Biochemist: The target's N-terminal methionine stands out, sitting right in the binding site. The target is archaeal Rpo4, a subunit of DNA-directed RNA polymerase.

Target sequence: MDVRIISKTPLTIAEVKETLDNLEKKGELSGSQQKIKDFTTRFNKLNKDSAAKLIKEINSVDIPRITEEAVVEITNLLPKTEGELNAIFGGKHITVTKENLKKILDIIKSQ

Starting 86-residue minibinder: SLEEELLERIKVDIPFRRLLGESEDGNVKTYDLEVVVKDKKNGEPLQVMRVEVEVTVNGESEEEIVAGLQEFLKREVVKEMLEAMQ

Predicted starting complex, target first:
């Protein structure tokens, strides 16, 4: 079996939860789907509208070379410290000033 | 090795898979996936994404396709993590 990735785009946990909620309305979820639904309920800290608002606020900081993937990951994980936040940016090769890390953390804490 | 540690620590789940298209002989399938990547140790999400894939099959069942996608995507995520450390 050979696999080729055509596209890869970030999702919020809220979006995955919505997909599973809609599938459940149409029929019974599999055991593995139910486990992921339970996971999304436990880790979905923001509803879809609040997640979209947070994404917009983070983007307004205008961090050089920030990607949609980084912003969505921040929204899903809601890092609490500069170290946690910088780990997300470092893993994506995005250099962020200490000033901008503090701005994002303040935005996250206001949620 | 670090690669082996990451491969053992990461779990890939595919809670949603939709067939988008199929070749006339059925050997090439295009899927739309929702993918959740988790850290097994603490259960926390590492990556959540929509992935469109083309799969060339040779008699695999749908269950075997899902298992193969999970393994492929896990290896792709680990590759990305290792590249990010360089």
């Amino acid at each position: 079996m050979d696999v080729r990735i055509i596209s890869k785009t970030p999702l919020t946990i809220a979006e995955v939860k919505e997909t599973l909620d809609n599938l459940e309305k149409k029929g019974e979820l599999s055991g593995s789907q139910q486990k992921i639904k339970d996971f999304t309920t436990r880790f979905n800290k923001l509803n879809k509208d609040s997640a979209a608002k947070l994404i917009k606020e983070i983007n307004s900081v205008d961090i050089p070379r920030i990607t949609e993937e980084a912003v969505v990951e921040i929204t899903n994980l809601l890092p609490k410290t500069e170290g946690e936040l910088n780990a997300i940016f470092g893993g994506k090769h995005i250099t962020v000033t200490k000033e901008n890390l503090k701005k994002i953390l303040d935005i996250i804490k206001s949620q | 090795s670090l690669e082996e540690e990451l491969l053992e620590r990461i779990k890939v789940d595919i809670p949603f898979r939709r067939l988008l298209g199929e070749s006339e002989d059925g050997n090439v399938k295009t899927y739309d996936l929702e993918v959740v990547v988790k850290d097994k140790k603490n259960g926390e999400p590492l990556q959540v994404m929509r992935v469109e894939v083309e799969v060339t099959v040779n008699g695999e069942s749908e269950e075997e396709i899902v298992a193969g996608l999970q393994e492929f995507l896990k290896r792709e995520v680990v590759k990305e993590m290792l590249e990010a450390m360089q």

Structural biologist: That methionine leads into a strand that pairs with the binder's fourth strand, beside several target helices. All structures and binding outcomes here are predictions, with no affinity measurements behind them.

Biochemist: Binder Glu34, in strand three, touches target Leu11 and hydrogen-bonds to Thr19. True or false: Glu34Phe costs some binding.

Structural biologist: True, predicted binding drops, so the starting sequence remains our working design. The ring touches both residues and adds target Val16, which probably cannot repay the lost hydrogen bond.

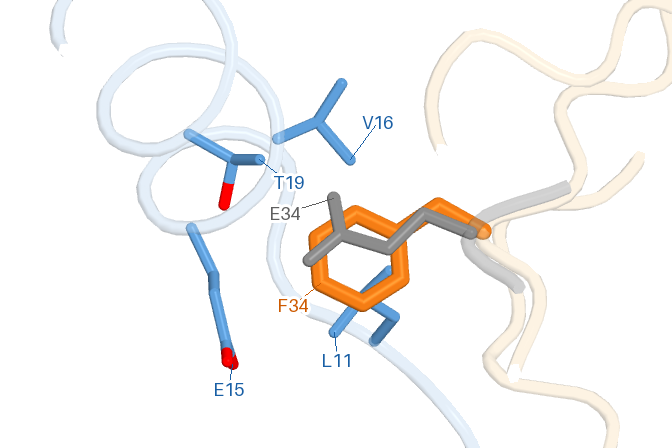
Glu34Phe, with the old side chain gray, the new one orange, and target Leu11, Glu15, Val16 and Thr19 blue. Each close-up shows one of several predicted models, with close polar atoms joined by dashes; the discussion ignores those that don't recur across predictions.

Biochemist: Binder loop residue Val57 grazes target Met1, while binder Gln86 has no lasting contact. Is Val57Glu with Gln86Thr deleterious?

Structural biologist: No, it is predicted to be neutral. Neither new residue settles against the target, suggesting both are peripheral.

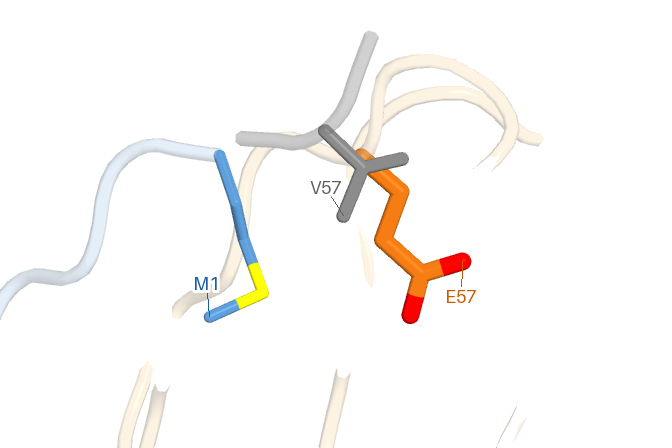
Val57Glu beside target Met1.

Biochemist: Binder Leu46, in strand four, brushes target Glu73. After Leu46Met, does binding go down?

Structural biologist: No, modelled binding stays level. Methionine makes the same glancing contact.

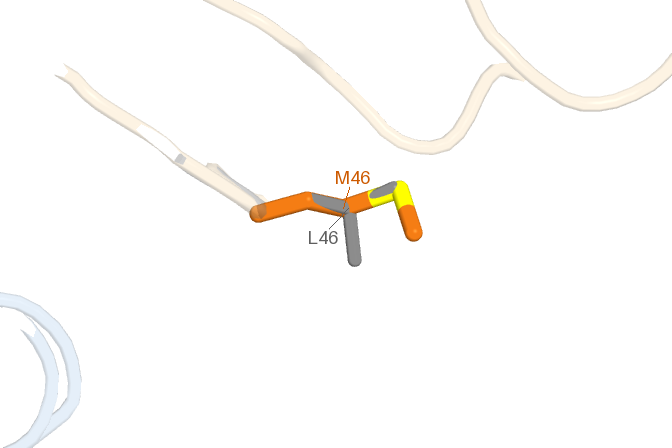
Leu46Met, with no target residue near enough to draw.

Biochemist: Further along, binder Met49 rests on target Lys8. Does Met49Val push affinity up or down?

Structural biologist: Neither direction, by prediction. Valine touches target Lys8 and Thr9, and binder Gln47 gains a hydrogen bond to that lysine, without evident benefit.

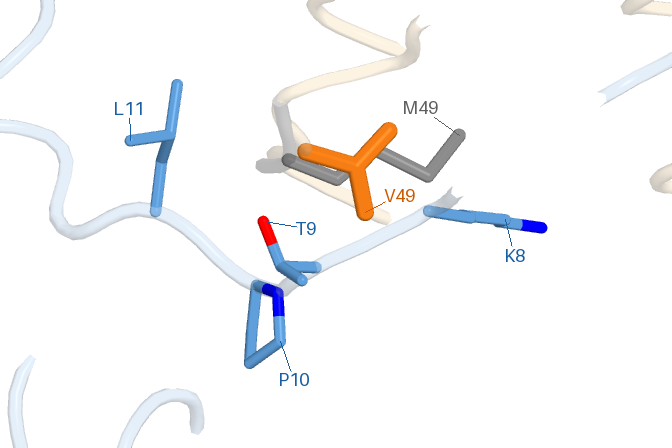
Met49Val beside target Lys8, Thr9, Pro10 and Leu11.

Biochemist: Binder Glu54 pairs backbones and forms a salt bridge with target Arg4, also touching Ile6. Binder Thr56 pairs with target Asp2. Is binding worse or better with Glu54Ser and Thr56Glu?

Structural biologist: Neither; computed binding is unchanged. The salt bridge disappears and binder Glu56 puts a like charge near target Asp2, but the backbone hydrogen bonds survive and probably matter more.

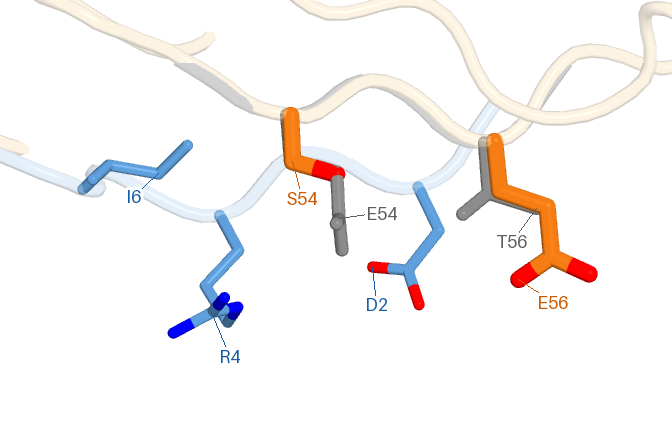
Glu54Ser and Thr56Glu opposite target Asp2, Arg4 and Ile6.

Biochemist: Binder Val48 touches and pairs backbones with target Leu11, while Gly68, in the binder's second helix, skims target Met1. True or false: Val48Met with Gly68Tyr costs binding.

Structural biologist: False; predicted binding improves, and this variant becomes the working design. Met48 keeps the pairing and reaches target Ile13 and Val16. Tyr68 lies against target Met1 and Val3, hydrogen-bonding to the Met1 backbone. Both larger side chains plausibly bury more hydrophobic surface, though neither can be credited alone.

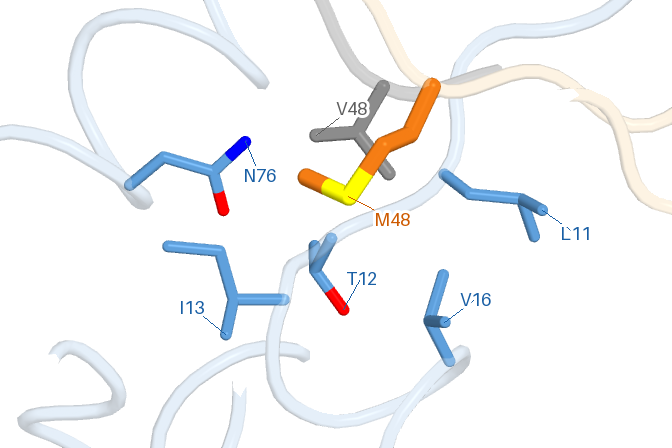
Val48Met among target Leu11, Thr12, Ile13, Val16 and Asn76.

Biochemist: Binder Val51, in strand four, now leans on target Lys8. Is Val51Ile deleterious?

Structural biologist: No, it is neutral in the model. Isoleucine meets the same lysine, so its extra carbon apparently adds little.

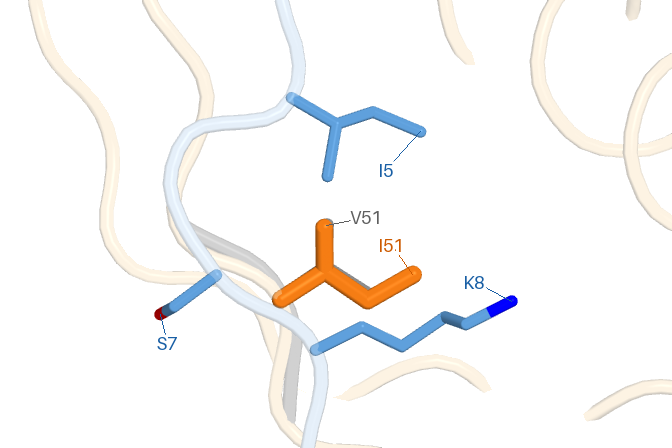
Val51Ile near target Ile5, Ser7 and Lys8.

Biochemist: Binder Phe16, in strand two, sits against Thr19 and Leu23 on a target helix. Does binding go down after Phe16Leu?

Structural biologist: Yes, predicted binding falls sharply, so phenylalanine stays. Leucine keeps Thr19 but loses Leu23, although binder Asp13 gains a hydrogen bond to target Ser32. The broad ring probably covers this helix better.

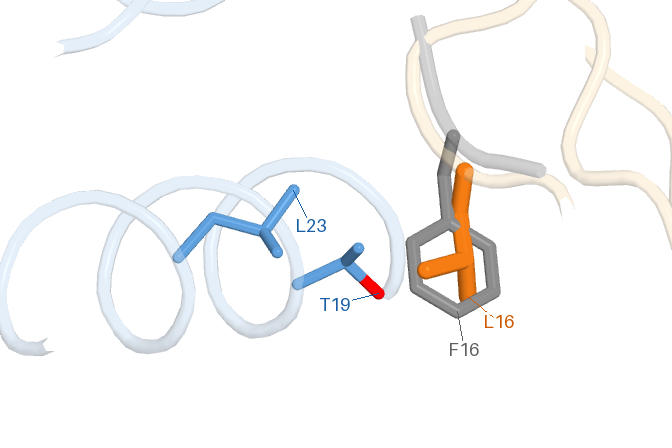
Phe16Leu facing target Thr19 and Leu23.

Biochemist: Binder Val55, in strand four, contacts target Met1 and Val3. Binder Glu80, in helix two, forms a salt bridge with target Lys8. Do Val55Thr and Glu80Leu move affinity up or down?

Structural biologist: Neither, it seems from the prediction. Both new residues make only faint contact, and the salt bridge goes. The contacts don't explain this tolerance.

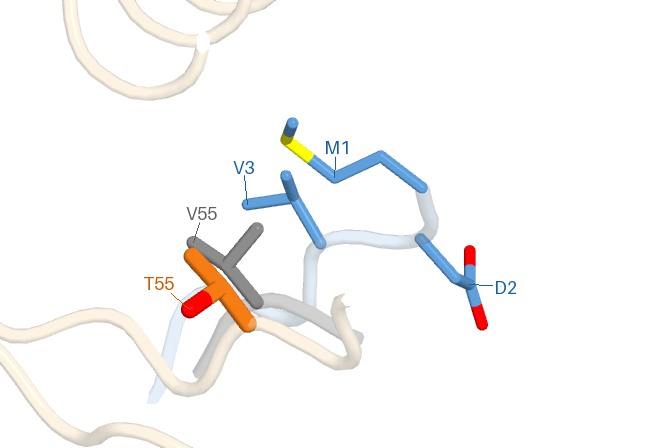
Val55Thr beside target Met1, Asp2 and Val3.

Biochemist: Binder Glu52 pairs backbones with target Ile6 and Ser7 and rests against Ile6. Is binding worse or better with Glu52Leu?

Structural biologist: Neither; expected binding is unchanged. Leucine preserves those contacts, probably because the pairing needs no particular side chain.

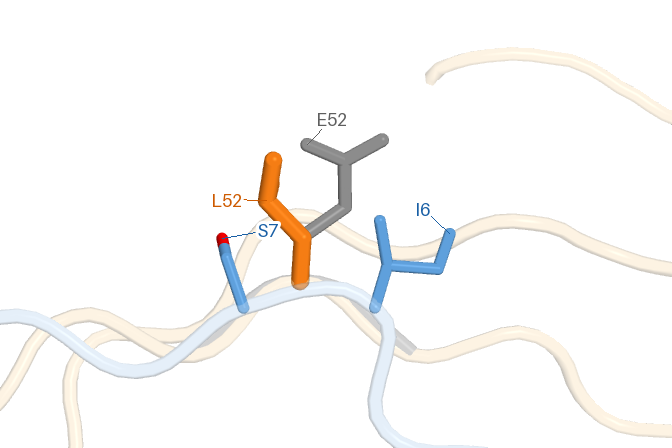
Glu52Leu opposite target Ile6 and Ser7.

Biochemist: Binder Pro45, in the loop before strand four, touches target Phe39. True or false: Pro45Arg sacrifices some binding.

Structural biologist: False; it gains predicted binding and joins the working design. Arginine contacts target Leu77, while binder Glu44 and Leu46 settle on target Phe43 and Phe39, respectively, and some contacts elsewhere lapse. Removing proline's backbone constraint may let the loop fit better.

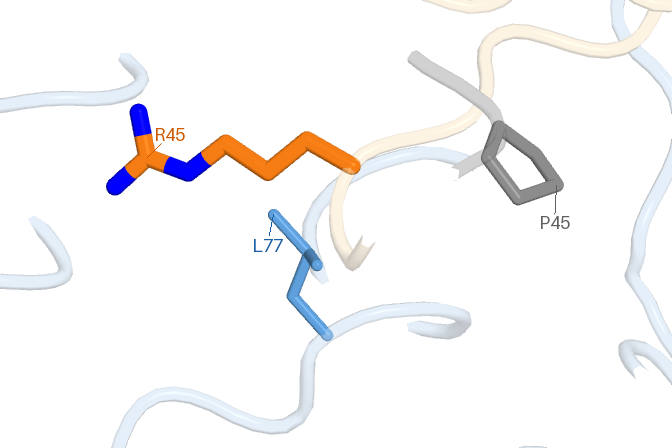
Pro45Arg near target Leu77, with the old binder overlaid on the new pose.

Biochemist: With binder Arg45 on target Leu77, and binder Glu52 paired with target Ile6 and Ser7, is Arg45Val plus Glu52Arg deleterious?

Structural biologist: No, the variant is computed to be neutral, and the working design stands. Val45 returns to target Phe39, its neighbours lose their phenylalanine contacts, and Arg52 keeps the pairing. Perhaps replacing proline matters more than having arginine.

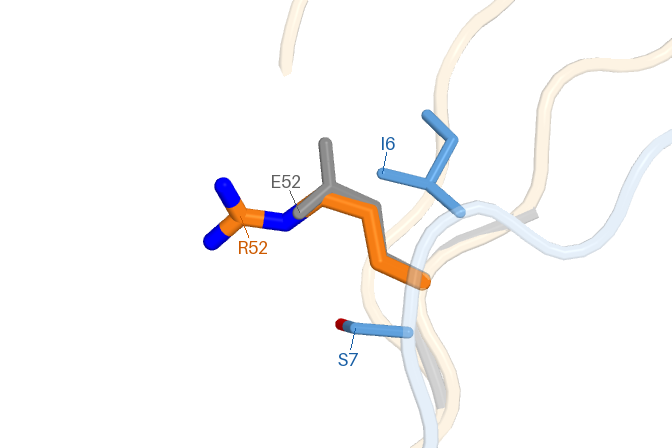
Glu52Arg beside target Ile6 and Ser7.

Biochemist: With Glu52Arg alone, at that same paired position, does binding go down?

Structural biologist: No, it stays level in the prediction, with the same contacts. Charge seems unimportant here, so this substitution is unlikely to be masking a cost from Arg45Val.

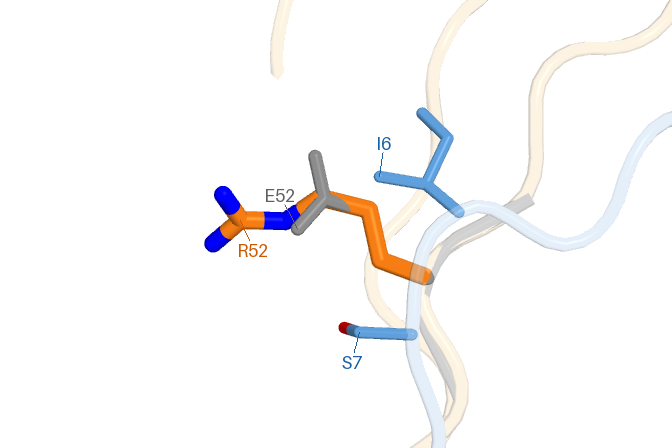
Glu52Arg opposite target Ile6 and Ser7.

Biochemist: Binder Phe16 still covers target Thr19 and Leu23, and binder Val51 touches target Lys8. Which way do Phe16Glu and Val51Ala push affinity?

Structural biologist: Far down, by prediction, so neither is kept. Glu16 retains only Leu23, and Ala51 scarcely reaches target Ser7 and Lys8. Losing the ring is a likely cause, given Phe16Leu, but the alanine may contribute.

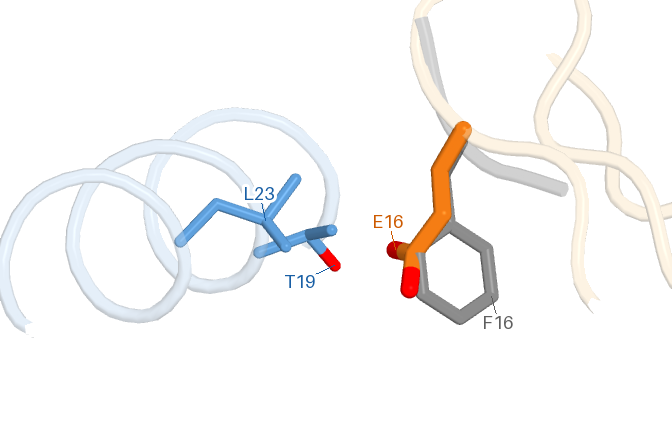
Phe16Glu facing target Thr19 and Leu23.

Biochemist: Binder loop residue Glu60 touches target Met1, and binder Phe72, in helix two, covers target Val3 and Ile5. Is binding worse or better with Glu60Ile and Phe72Tyr?

Structural biologist: Neither; modelled binding is about the same. Both replacements keep their partners, which may suffice, although binder Val55 loses target Val3 and binder Ile65 loses target Met1.

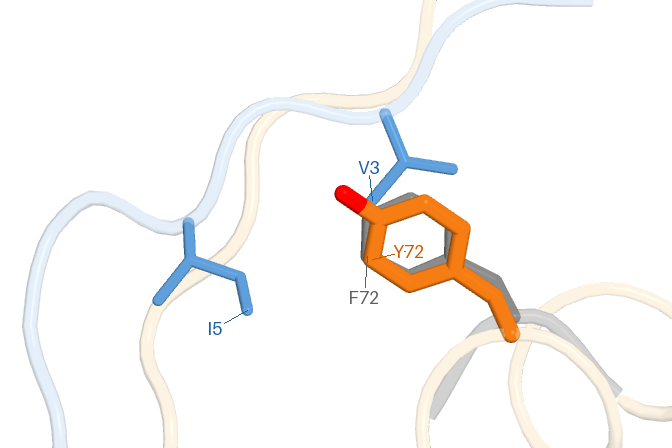
Phe72Tyr against target Val3 and Ile5.

Biochemist: Binder Glu52 pairs with target Ile6 and Ser7, while binder Met85, in helix two, has no persistent target contact. True or false: Glu52Trp with Met85Gln costs binding.

Structural biologist: False; predicted binding is retained. Tryptophan keeps the same contacts and Gln85 stays uninvolved. Binder Glu54 regains target Ile6, but the added bulk apparently offers no advantage.

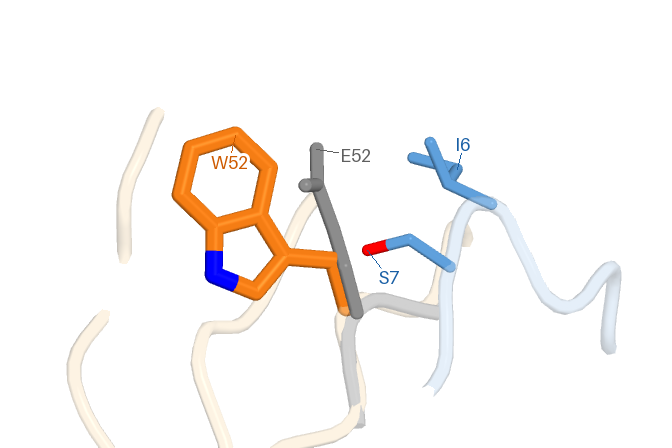
Glu52Trp beside target Ile6 and Ser7.

Biochemist: Which design comes out best overall?

Structural biologist: The one carrying Pro45Arg, Val48Met and Gly68Tyr. It is predicted to bind far better than the start, with a confidently modelled interface.

Its sequence: SLEEELLERIKVDIPFRRLLGESEDGNVKTYDLEVVVKDKKNGERLQMMRVEVEVTVNGESEEEIVAYLQEFLKREVVKEMLEAMQ

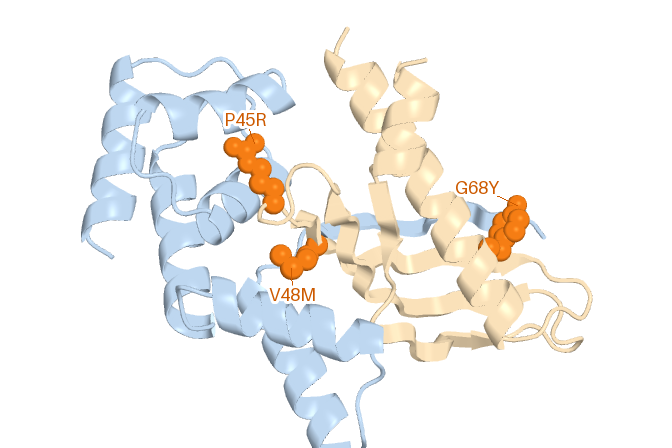
The final complex, with the target pale blue, the binder pale orange and side chains that differ from the start as orange spheres.

Biochemist: So what does this target want from a binder?

Structural biologist: The predictions favor a paired strand with hydrophobic packing at both ends. Binder positions 48, 50, 52, 54 and 56 make backbone hydrogen bonds along the target from Asp2 to Leu11. At one end, they favor aromatic binder Phe16 over target Thr19 and Leu23, and a hydrogen-bonding side chain at binder position 34. They also favor, as a pair, a long hydrophobic residue at binder position 48 reaching target Ile13 and Val16, and tyrosine at 68 covering target Met1 and Val3 at the other end. At binder position 45, arginine does better than proline, and valine appears comparable to arginine.

The predictions argue against replacing the binder's Phe16 ring or trading its Glu34 hydrogen bond for bulk. They give little reason to tune charge or size at binder position 52, and the salt bridges to target Arg4 and Lys8 each appear dispensable.